Researcher: A phenylalanine on a loop stands out at the binding site of our target, a periplasmic mercury ion-binding protein from Psychromonas.

The target sequence is: MKKIFIILSLLMMANISLAAEQTVSLNVPTMTCPVCPFTVEKALKGVDGVISADVSFVGKMAKVTFDDQKITAAALTAATKNAGYPSTLKN

The starting nanobody is: QVQLVESGGGLVQAGGSLRLSCAASGLTGSFDSMGWFRQAPGKEREFVAAIDWDGDTHYADSVKGRFTISRDNSKNTQYLQMNSLKPEDTAVYYCAADKRVTSSGGRFETYWGQGTQVTVSS

Predicted starting complex, target first:
Amino acid sequence: MKKIFIILSLLMMANISLAAEQTVSLNVPTMTCPVCPFTVEKALKGVDGVISADVSFVGKMAKVTFDDQKITAAALTAATKNAGYPSTLKN
Amino acid sequence: QVQLVESGGGLVQAGGSLRLSCAASGLTGSFDSMGWFRQAPGKEREFVAAIDWDGDTHYADSVKGRFTISRDNSKNTQYLQMNSLKPEDTAVYYCAADKRVTSSGGRFETYWGQGTQVTVSS
């Protein structure tokens, strides 16, 4: 019985190691000023779990890489909305 | 030096069409995103259309269904087809593009053209 629990624990530990980064793209149509991208970038990078945020002014978009164990994409859209720049996920 | 040059502006009657072109020179490679902005007298510059780096198109609500943006990466050229033109479309139209400055990520440099006048008469 104890040997079976040890094997199950090892399997659970192996599954945990498969957690990964996720990258999503956001539409940010309200970036209408030259400094707007800096505000959006700061808002996204301020979320604990964001690894990187690339913000394109002309493209009206952001590409965000984050730790999917810490946050979900909803935290990203909430952050830009709270900064005054509502965003939606691109598919 | 990177330069964007607009062409195709002019005077057109309401209901007519124009095709704006924006050609780049001095660039090695291609832009990541390309777009058009416009500014009417006494108004702030406003977004018109863009192609993002994933190739998706975006339009201001006031031009959806009438304007079409496209690009030809082999020529570093973008186009704005403007159909069903209205007097309120009268503005200076600016070509814009951005390109990632370094491979270290995060930063884009935005380039602007000098503008081309579009006048739509009633």
């Amino acid at each position: 019985m104890k040997k079976i629990f040890i094997i199950l624990s090892l399997l659970m530990m192996a599954n945990i190691s498969l957690a990964a980064e996720q990258t999503v793209s956001l539409n940010v149509p309200t970036m209408t000023c030259p400094v707007c991208p800096f505000t959006v970038e700061k808002a996204l990078k301020g979320v604990d779990g964001v690894i990187s945020a690339d913000v394109s002014f002309v493209g009206k978009m952001a590409k965000v890489t984050f730790d999917d164990q810490k946050i979900t994409a909803a935290a990203l859209t909430a952050a830009t909305k709270n900064a005054g720049y509502p965003s939606t996920l691109k598919n | 030096q990177v330069q964007l040059v607009e062409s195709g502006g002019g005077l057109v009657q309401a209901g007519g069409s124009l095709r704006l072109s924006c050609a780049a020179s001095g660039l090695t490679g291609s832009f990541d995103s390309m777009g058009w902005f416009r500014q009417a007298p006494g108004k702030e510059r406003e977004f018109v259309a863009a192609i993002d780096w994933d190739g998706d198109t975006h339009y201001a609500d006031s031009v959806k269904g009438r304007f079409t943006i496209s690009r030809d990466n082999s020529k570093n050229t973008q186009y704005l087809q403007m159909n069903s033109l209205k007097p309120e479309d009268t503005a200076v139209y600016y070509c814009a593009a951005d390109k990632r400055v370094t491979s270290s990520g995060g930063r884009f440099e935005t380039y602007w053209g000098q503008g081309t006048q579009v006048t739509v008469s009633s």

Modeller: That is the target's Phe57, at the end of a strand running through Asp54, Val55 and Ser56, with a helix nearby. Numbering is sequential along each chain, without an antibody scheme. All structures and binding effects here are computed, not measured, and may be mistaken. Each step is compared with the baseline, the best design so far.

Researcher: What comes of aspartate 52 to asparagine in CDR2, with arginine 107 to isoleucine in CDR3?

Modeller: The pair is predicted to bind far more tightly and becomes the baseline. Asn52 trades a salt bridge with target Lys90 for a hydrogen bond to the target's Gly59 backbone. Ile107 gives up a salt bridge with target Glu41 but lies against that helix at Pro37, Phe38 and Glu41, where a nonpolar side chain plausibly fits well. Binder Phe108 also gains a backbone hydrogen bond with target Val55. Neither mutation can take sole credit.

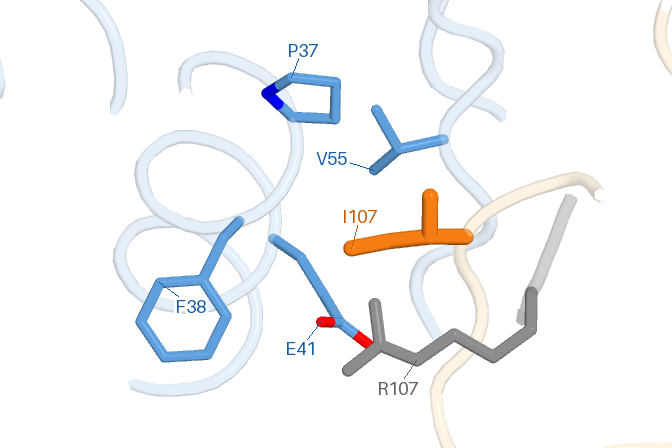
Arginine 107 to isoleucine near target Pro37, Phe38 and Glu41, with the old side chain gray, the new one orange and target residues blue. Here and below, any dashes link polar atoms that lie close in one sampled model; the text goes by what most predictions agree on, which may be fewer bonds.

Researcher: And serine 33 to tyrosine with methionine 34 to phenylalanine, in CDR1?

Modeller: The calculation strongly disfavors them, and yields no reliable complex. Ser33 hydrogen-bonds to target Ser56 and touches Val58, which Met34 only grazes. Aromatic rings may be too bulky here.

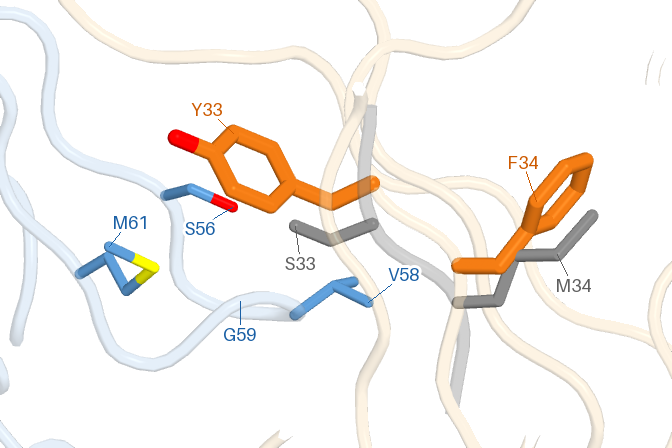
Serine 33 to tyrosine and methionine 34 to phenylalanine, near target Ser56 and Val58.

Researcher: What about alanine 96 and isoleucine 107 in CDR3, both to phenylalanine?

Modeller: That ranks far lower, with the binding mode uncertain. Ala96 sits at the edge of target Val58, and Ile107 meets the helix. Either ring could crowd its site.

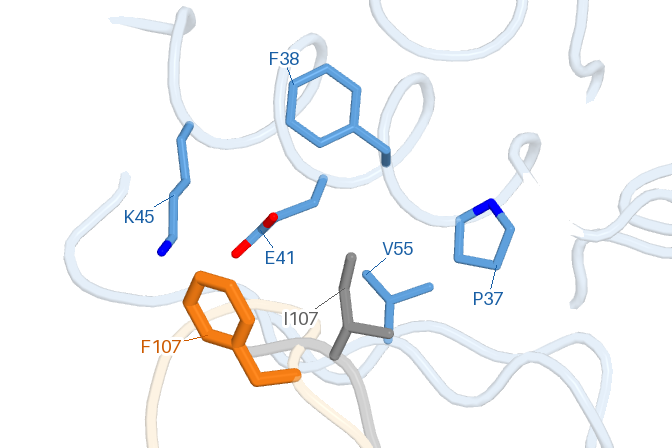
Isoleucine 107 to phenylalanine, overlaid on the baseline pose near target Pro37, Phe38 and Glu41.

Researcher: How do arginine 100 to glutamine and threonine 102 to serine fare, also in CDR3?

Modeller: Their predicted effect is positive, and both join the baseline. Arg100 forms a salt bridge with target Asp54, whereas Gln100 hydrogen-bonds to both Asp54 and Lys63. A neutral amide can donate and accept, which may suit these oppositely charged neighbours. Ser102 brushes target Asp54, where threonine has no lasting contact, so it may contribute too.

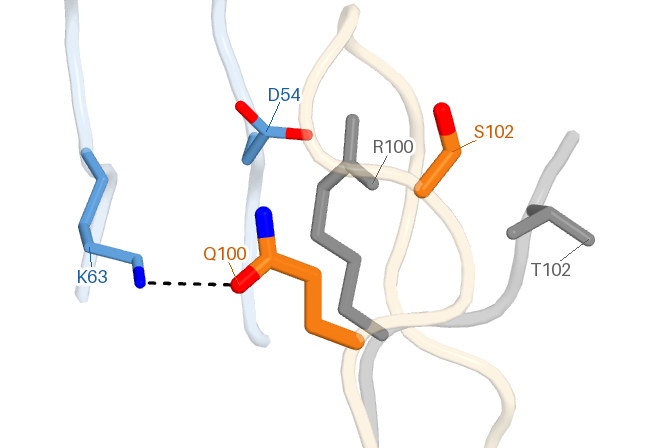
Arginine 100 to glutamine and threonine 102 to serine, near target Asp54 and Lys63.

Researcher: What of alanine 97 to proline with phenylalanine 108 to serine, in the same loop?

Modeller: These are expected to reduce affinity sharply, and no dependable pose emerges. Phe108 covers the target strand from Asp54 to Ser56, which serine is too small to do. Ala97 hardly reaches target Val58, but proline could distort the base of CDR3.

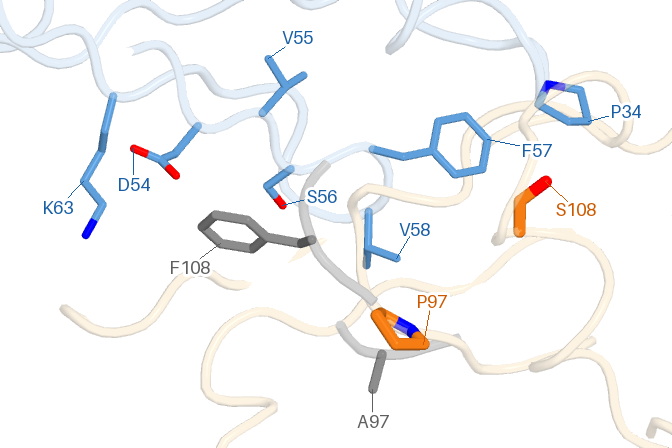
Phenylalanine 108 to serine and alanine 97 to proline, overlaid on the baseline pose along target Asp54 to Val58.

Researcher: Suppose CDR3 takes glycine 106 to valine.

Modeller: It is predicted to bind much more weakly. Gly106 pairs its backbone with target Ala53 and Val55. Val106 loses that pairing and just skims target Asp54, while binder Ile107 leaves Pro37 and Phe38 on the helix. The loop probably needs glycine's small size or flexibility.

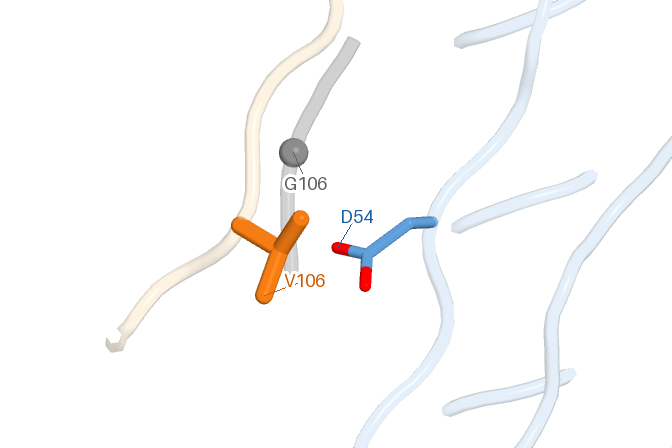
Glycine 106 to valine near target Asp54, with the old binder overlaid on the new pose.

Researcher: And glycine 106 to glutamate, with phenylalanine 108 to tyrosine?

Modeller: The predicted effect is strongly negative, and the binder cannot be placed with confidence. Both original residues pair with the target strand's backbone. Glutamate adds bulk and charge near the target's acidic Asp54, and tyrosine adds a hydroxyl; either could interfere.

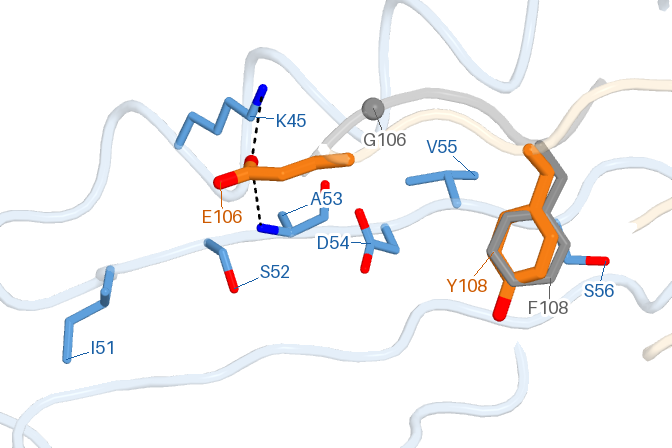
Phenylalanine 108 to tyrosine and glycine 106 to glutamate, near target Ala53 to Ser56.

Researcher: What happens with serine 33 to leucine in CDR1 and aspartate 98 to tryptophan in CDR3?

Modeller: The design ranks much lower and has no trustworthy pose. Both original residues hydrogen-bond to target Ser56, and Asp98 also bonds to the backbone of target Phe57 and Val58. Large hydrophobic side chains seem ill suited to that polar network.

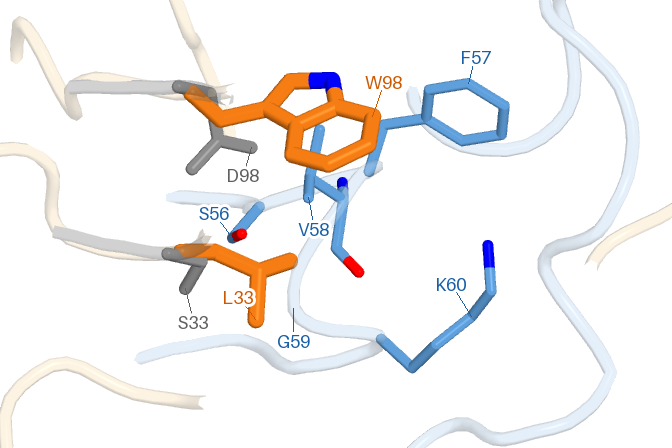
Aspartate 98 to tryptophan and serine 33 to leucine, overlaid on the baseline pose near target Ser56 to Val58.

Researcher: How about aspartate 54 to glutamate in the binder's CDR2?

Modeller: The calculation favors it, so it is carried forward. The baseline's aspartate forms a salt bridge with target Lys90. Glu54 instead rests against target Lys90 and Met61 and hydrogen-bonds to Ser25. Binder Asn52 and Asp56 also gain hydrogen bonds to target Asn27. The extra reach seems to settle CDR2 onto the sheet.

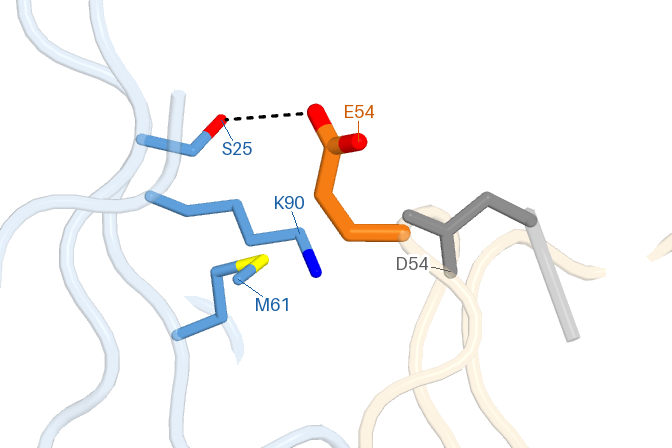
Aspartate 54 to glutamate, near target Ser25, Met61 and Lys90.

Researcher: In CDR3, what do serine 102 to alanine and glycine 105 to tyrosine do?

Modeller: They rank lower, so the baseline stays. Gly105 hydrogen-bonds through its backbone to target Asp54. Tyr105 loses that bond and only brushes target Glu41 and Lys45, likely a poor exchange. Ala102 also drops serine's faint contact with target Asp54.

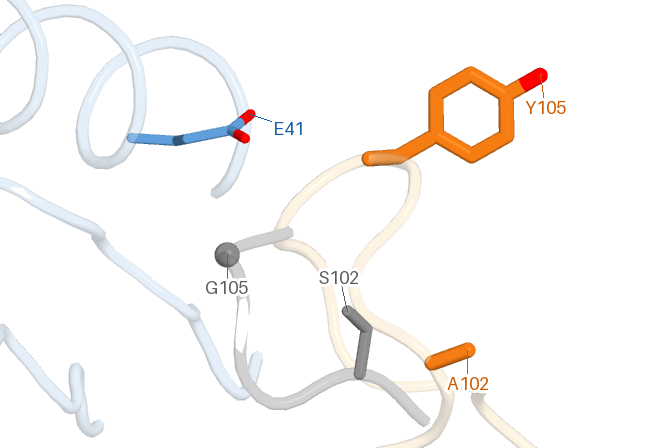
Glycine 105 to tyrosine and serine 102 to alanine, with target Glu41 and the old binder overlaid on the new pose.

Researcher: Consider glycine 106 to lysine with phenylalanine 108 to glutamine.

Modeller: A large loss of affinity is expected. Both keep their backbone bonds to the target strand, so that pairing alone appears insufficient. Gln108 still touches target Val55 and Ser56 but no longer Asp54. The missing ring or the added lysine could be responsible.

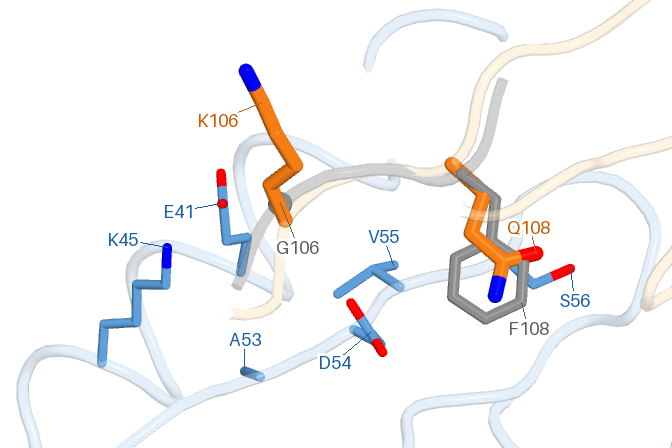
Glycine 106 to lysine and phenylalanine 108 to glutamine, near target Ala53 to Ser56.

Researcher: What about isoleucine 107 to valine and phenylalanine 108 to leucine?

Modeller: This variant is heavily disfavored by the calculation. Val107 still meets the target helix. Leu108 keeps its backbone bond but loses packing against target Val55 and Ser56, and binder Asn52 loses its bonds to target Asn27 and Gly59. The smaller side chains may seat the binder less well.

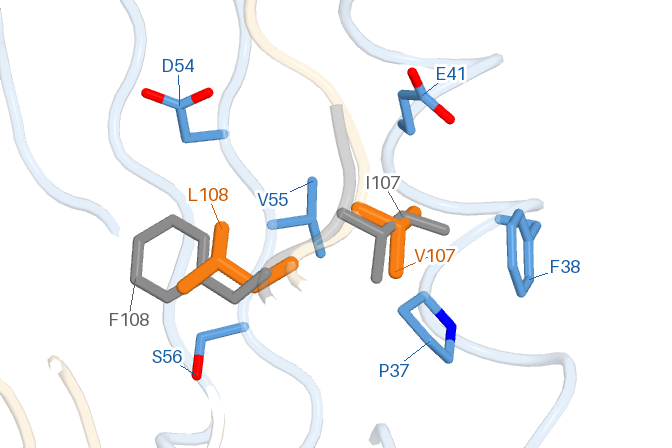
Isoleucine 107 to valine and phenylalanine 108 to leucine, near target Pro37, Phe38 and Asp54 to Ser56.

Researcher: And glutamate 54 to glutamine in CDR2, with threonine 110 to aspartate in CDR3?

Modeller: Predicted binding is far weaker. Gln54 stays against target Lys90 but loses Ser25 and Met61. Asp110, like threonine, makes only glancing contact, yet puts a charge beside the target's nonpolar Phe57 and Val58. Either change in charge might be costly.

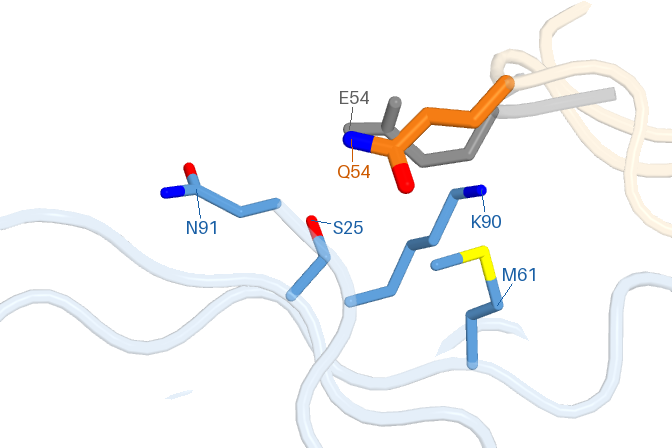
Glutamate 54 to glutamine, near target Ser25, Met61 and Lys90.

Researcher: How does alanine 97 to serine do, at the base of CDR3?

Modeller: Its predicted effect is negative. Both side chains scarcely reach target Val58, so local contacts don't explain it. CDR2 loses some packing against target Asn27, Pro29 and Lys63, perhaps through a small shift of the binder.

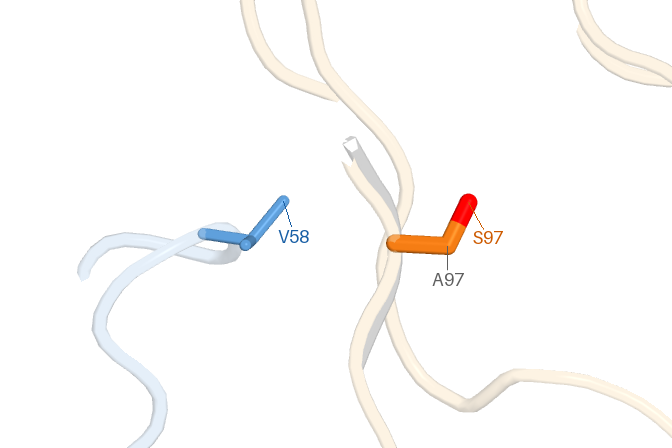
Alanine 97 to serine, beside target Val58.

Researcher: And its neighbour, aspartate 98 to valine?

Modeller: That ranks far lower, with no convincing complex. Valine's side chain cannot replace aspartate's hydrogen bonds to target Ser56 and the Phe57 and Val58 backbone. This lone mutation suggests that the carboxylate anchors the interface.

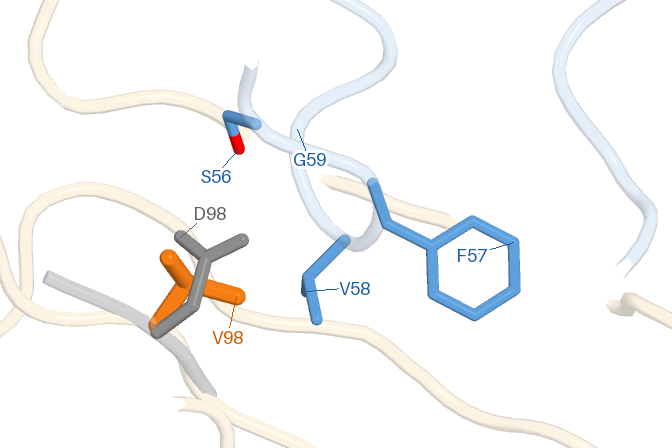
Aspartate 98 to valine, overlaid on the baseline pose near target Ser56, Phe57 and Val58.

Researcher: What comes of glycine 35 to methionine in CDR1, with tryptophan 53 to phenylalanine in CDR2?

Modeller: The calculation weighs heavily against them and leaves the pose unresolved. Trp53 lies across target Ser56, Met61 and Lys63 and hydrogen-bonds to Ser25, which phenylalanine's ring cannot do. Gly35 is just within reach of target Val58, where methionine might not fit.

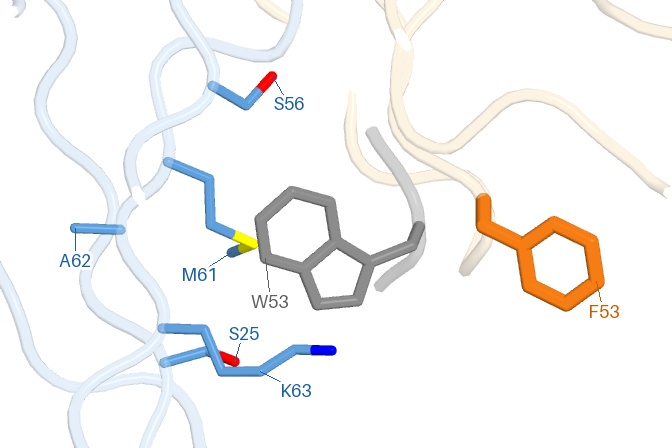
Tryptophan 53 to phenylalanine, overlaid on the baseline pose near target Ser25, Met61 and Lys63.

Researcher: What about threonine 110 to phenylalanine in CDR3?

Modeller: It is expected to reduce affinity greatly. Where threonine grazes target Val58, the ring sits against both Phe57 and Val58. However, binder Asn52 and Asp56 lose their hydrogen bonds to target Asn27, and Asn52 also loses Gly59. The added packing may come at the price of displacing CDR2.

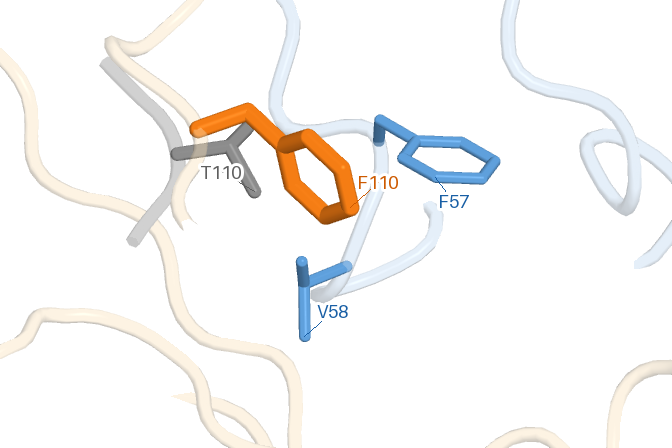
Threonine 110 to phenylalanine, beside target Phe57 and Val58.

Researcher: And phenylalanine 108 to leucine by itself?

Modeller: It is predicted to bind far more weakly. Leucine keeps the same target partners, Asp54 to Ser56, so the local contacts explain little. Binder Gln100 loses its bond to target Lys63, and CDR2 loses some packing. The broad, flat ring may help position the loops.

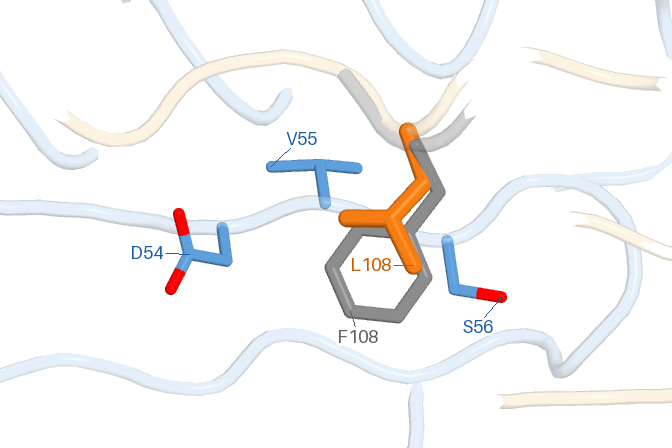
Phenylalanine 108 to leucine, near target Asp54, Val55 and Ser56.

Researcher: What do glycine 105 to threonine and glycine 106 to lysine do?

Modeller: Together they rank much lower. Thr105 loses the backbone bond to target Asp54. Lys106 keeps its bond to target Val55 but loses Ala53, and while touching Glu41 it comes close to the like-charged Lys45. Lost flexibility and repulsion could both contribute.

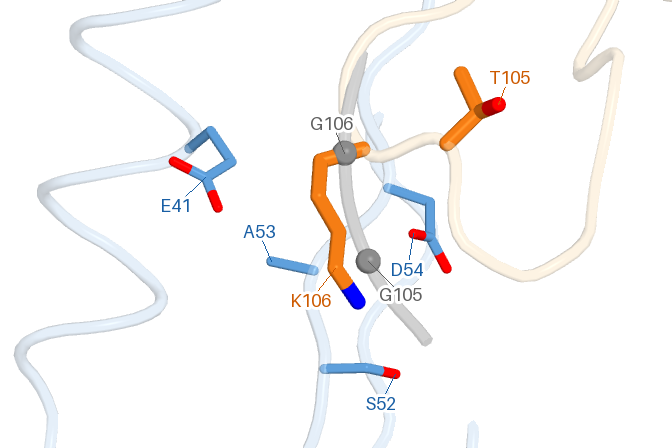
Glycine 106 to lysine and glycine 105 to threonine, near target Glu41, Ala53 and Asp54.

Researcher: Which design is best overall?

Modeller: The one carrying Asn52, Glu54, Gln100, Ser102 and Ile107. It ranks far higher than the start, and its predicted interface is confident.

Its sequence is: QVQLVESGGGLVQAGGSLRLSCAASGLTGSFDSMGWFRQAPGKEREFVAAINWEGDTHYADSVKGRFTISRDNSKNTQYLQMNSLKPEDTAVYYCAADKQVSSSGGIFETYWGQGTQVTVSS

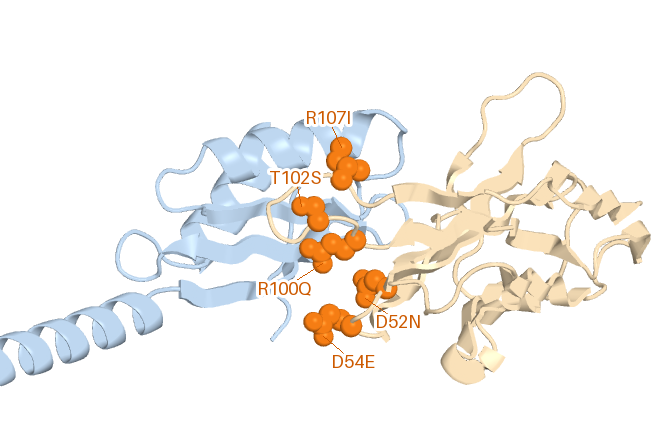
The final complex, with the target pale blue, the binder pale orange and side chains that differ from the start as orange spheres.

Researcher: So what does this target want from a binder?

Modeller: The predictions favor a CDR3 that pairs with the target strand from Ala53 to Val55, with glycines at binder positions 105 and 106 and phenylalanine at 108. The target's Ser56 to Val58 stretch wants binder Asp98, apparently supported by a small polar residue at 33. Framework Phe37 and Trp112 cover target Phe57, though neither is varied here.

In CDR2, glutamate is favored over aspartate at 54, beside Trp53 on the target sheet. Other favored residues arrive in pairs, so their individual roles are less certain: neutral amides at 52 and 100, serine at 102, and isoleucine at 107 against target Pro37 and Phe38.

The predictions argue against adding bulk around target Val58, putting side chains on the CDR3 glycines, or replacing Asp98 or Phe108, even with leucine for the latter. Salt bridges can be traded away here, but extra packing that costs the surrounding hydrogen bonds is best avoided.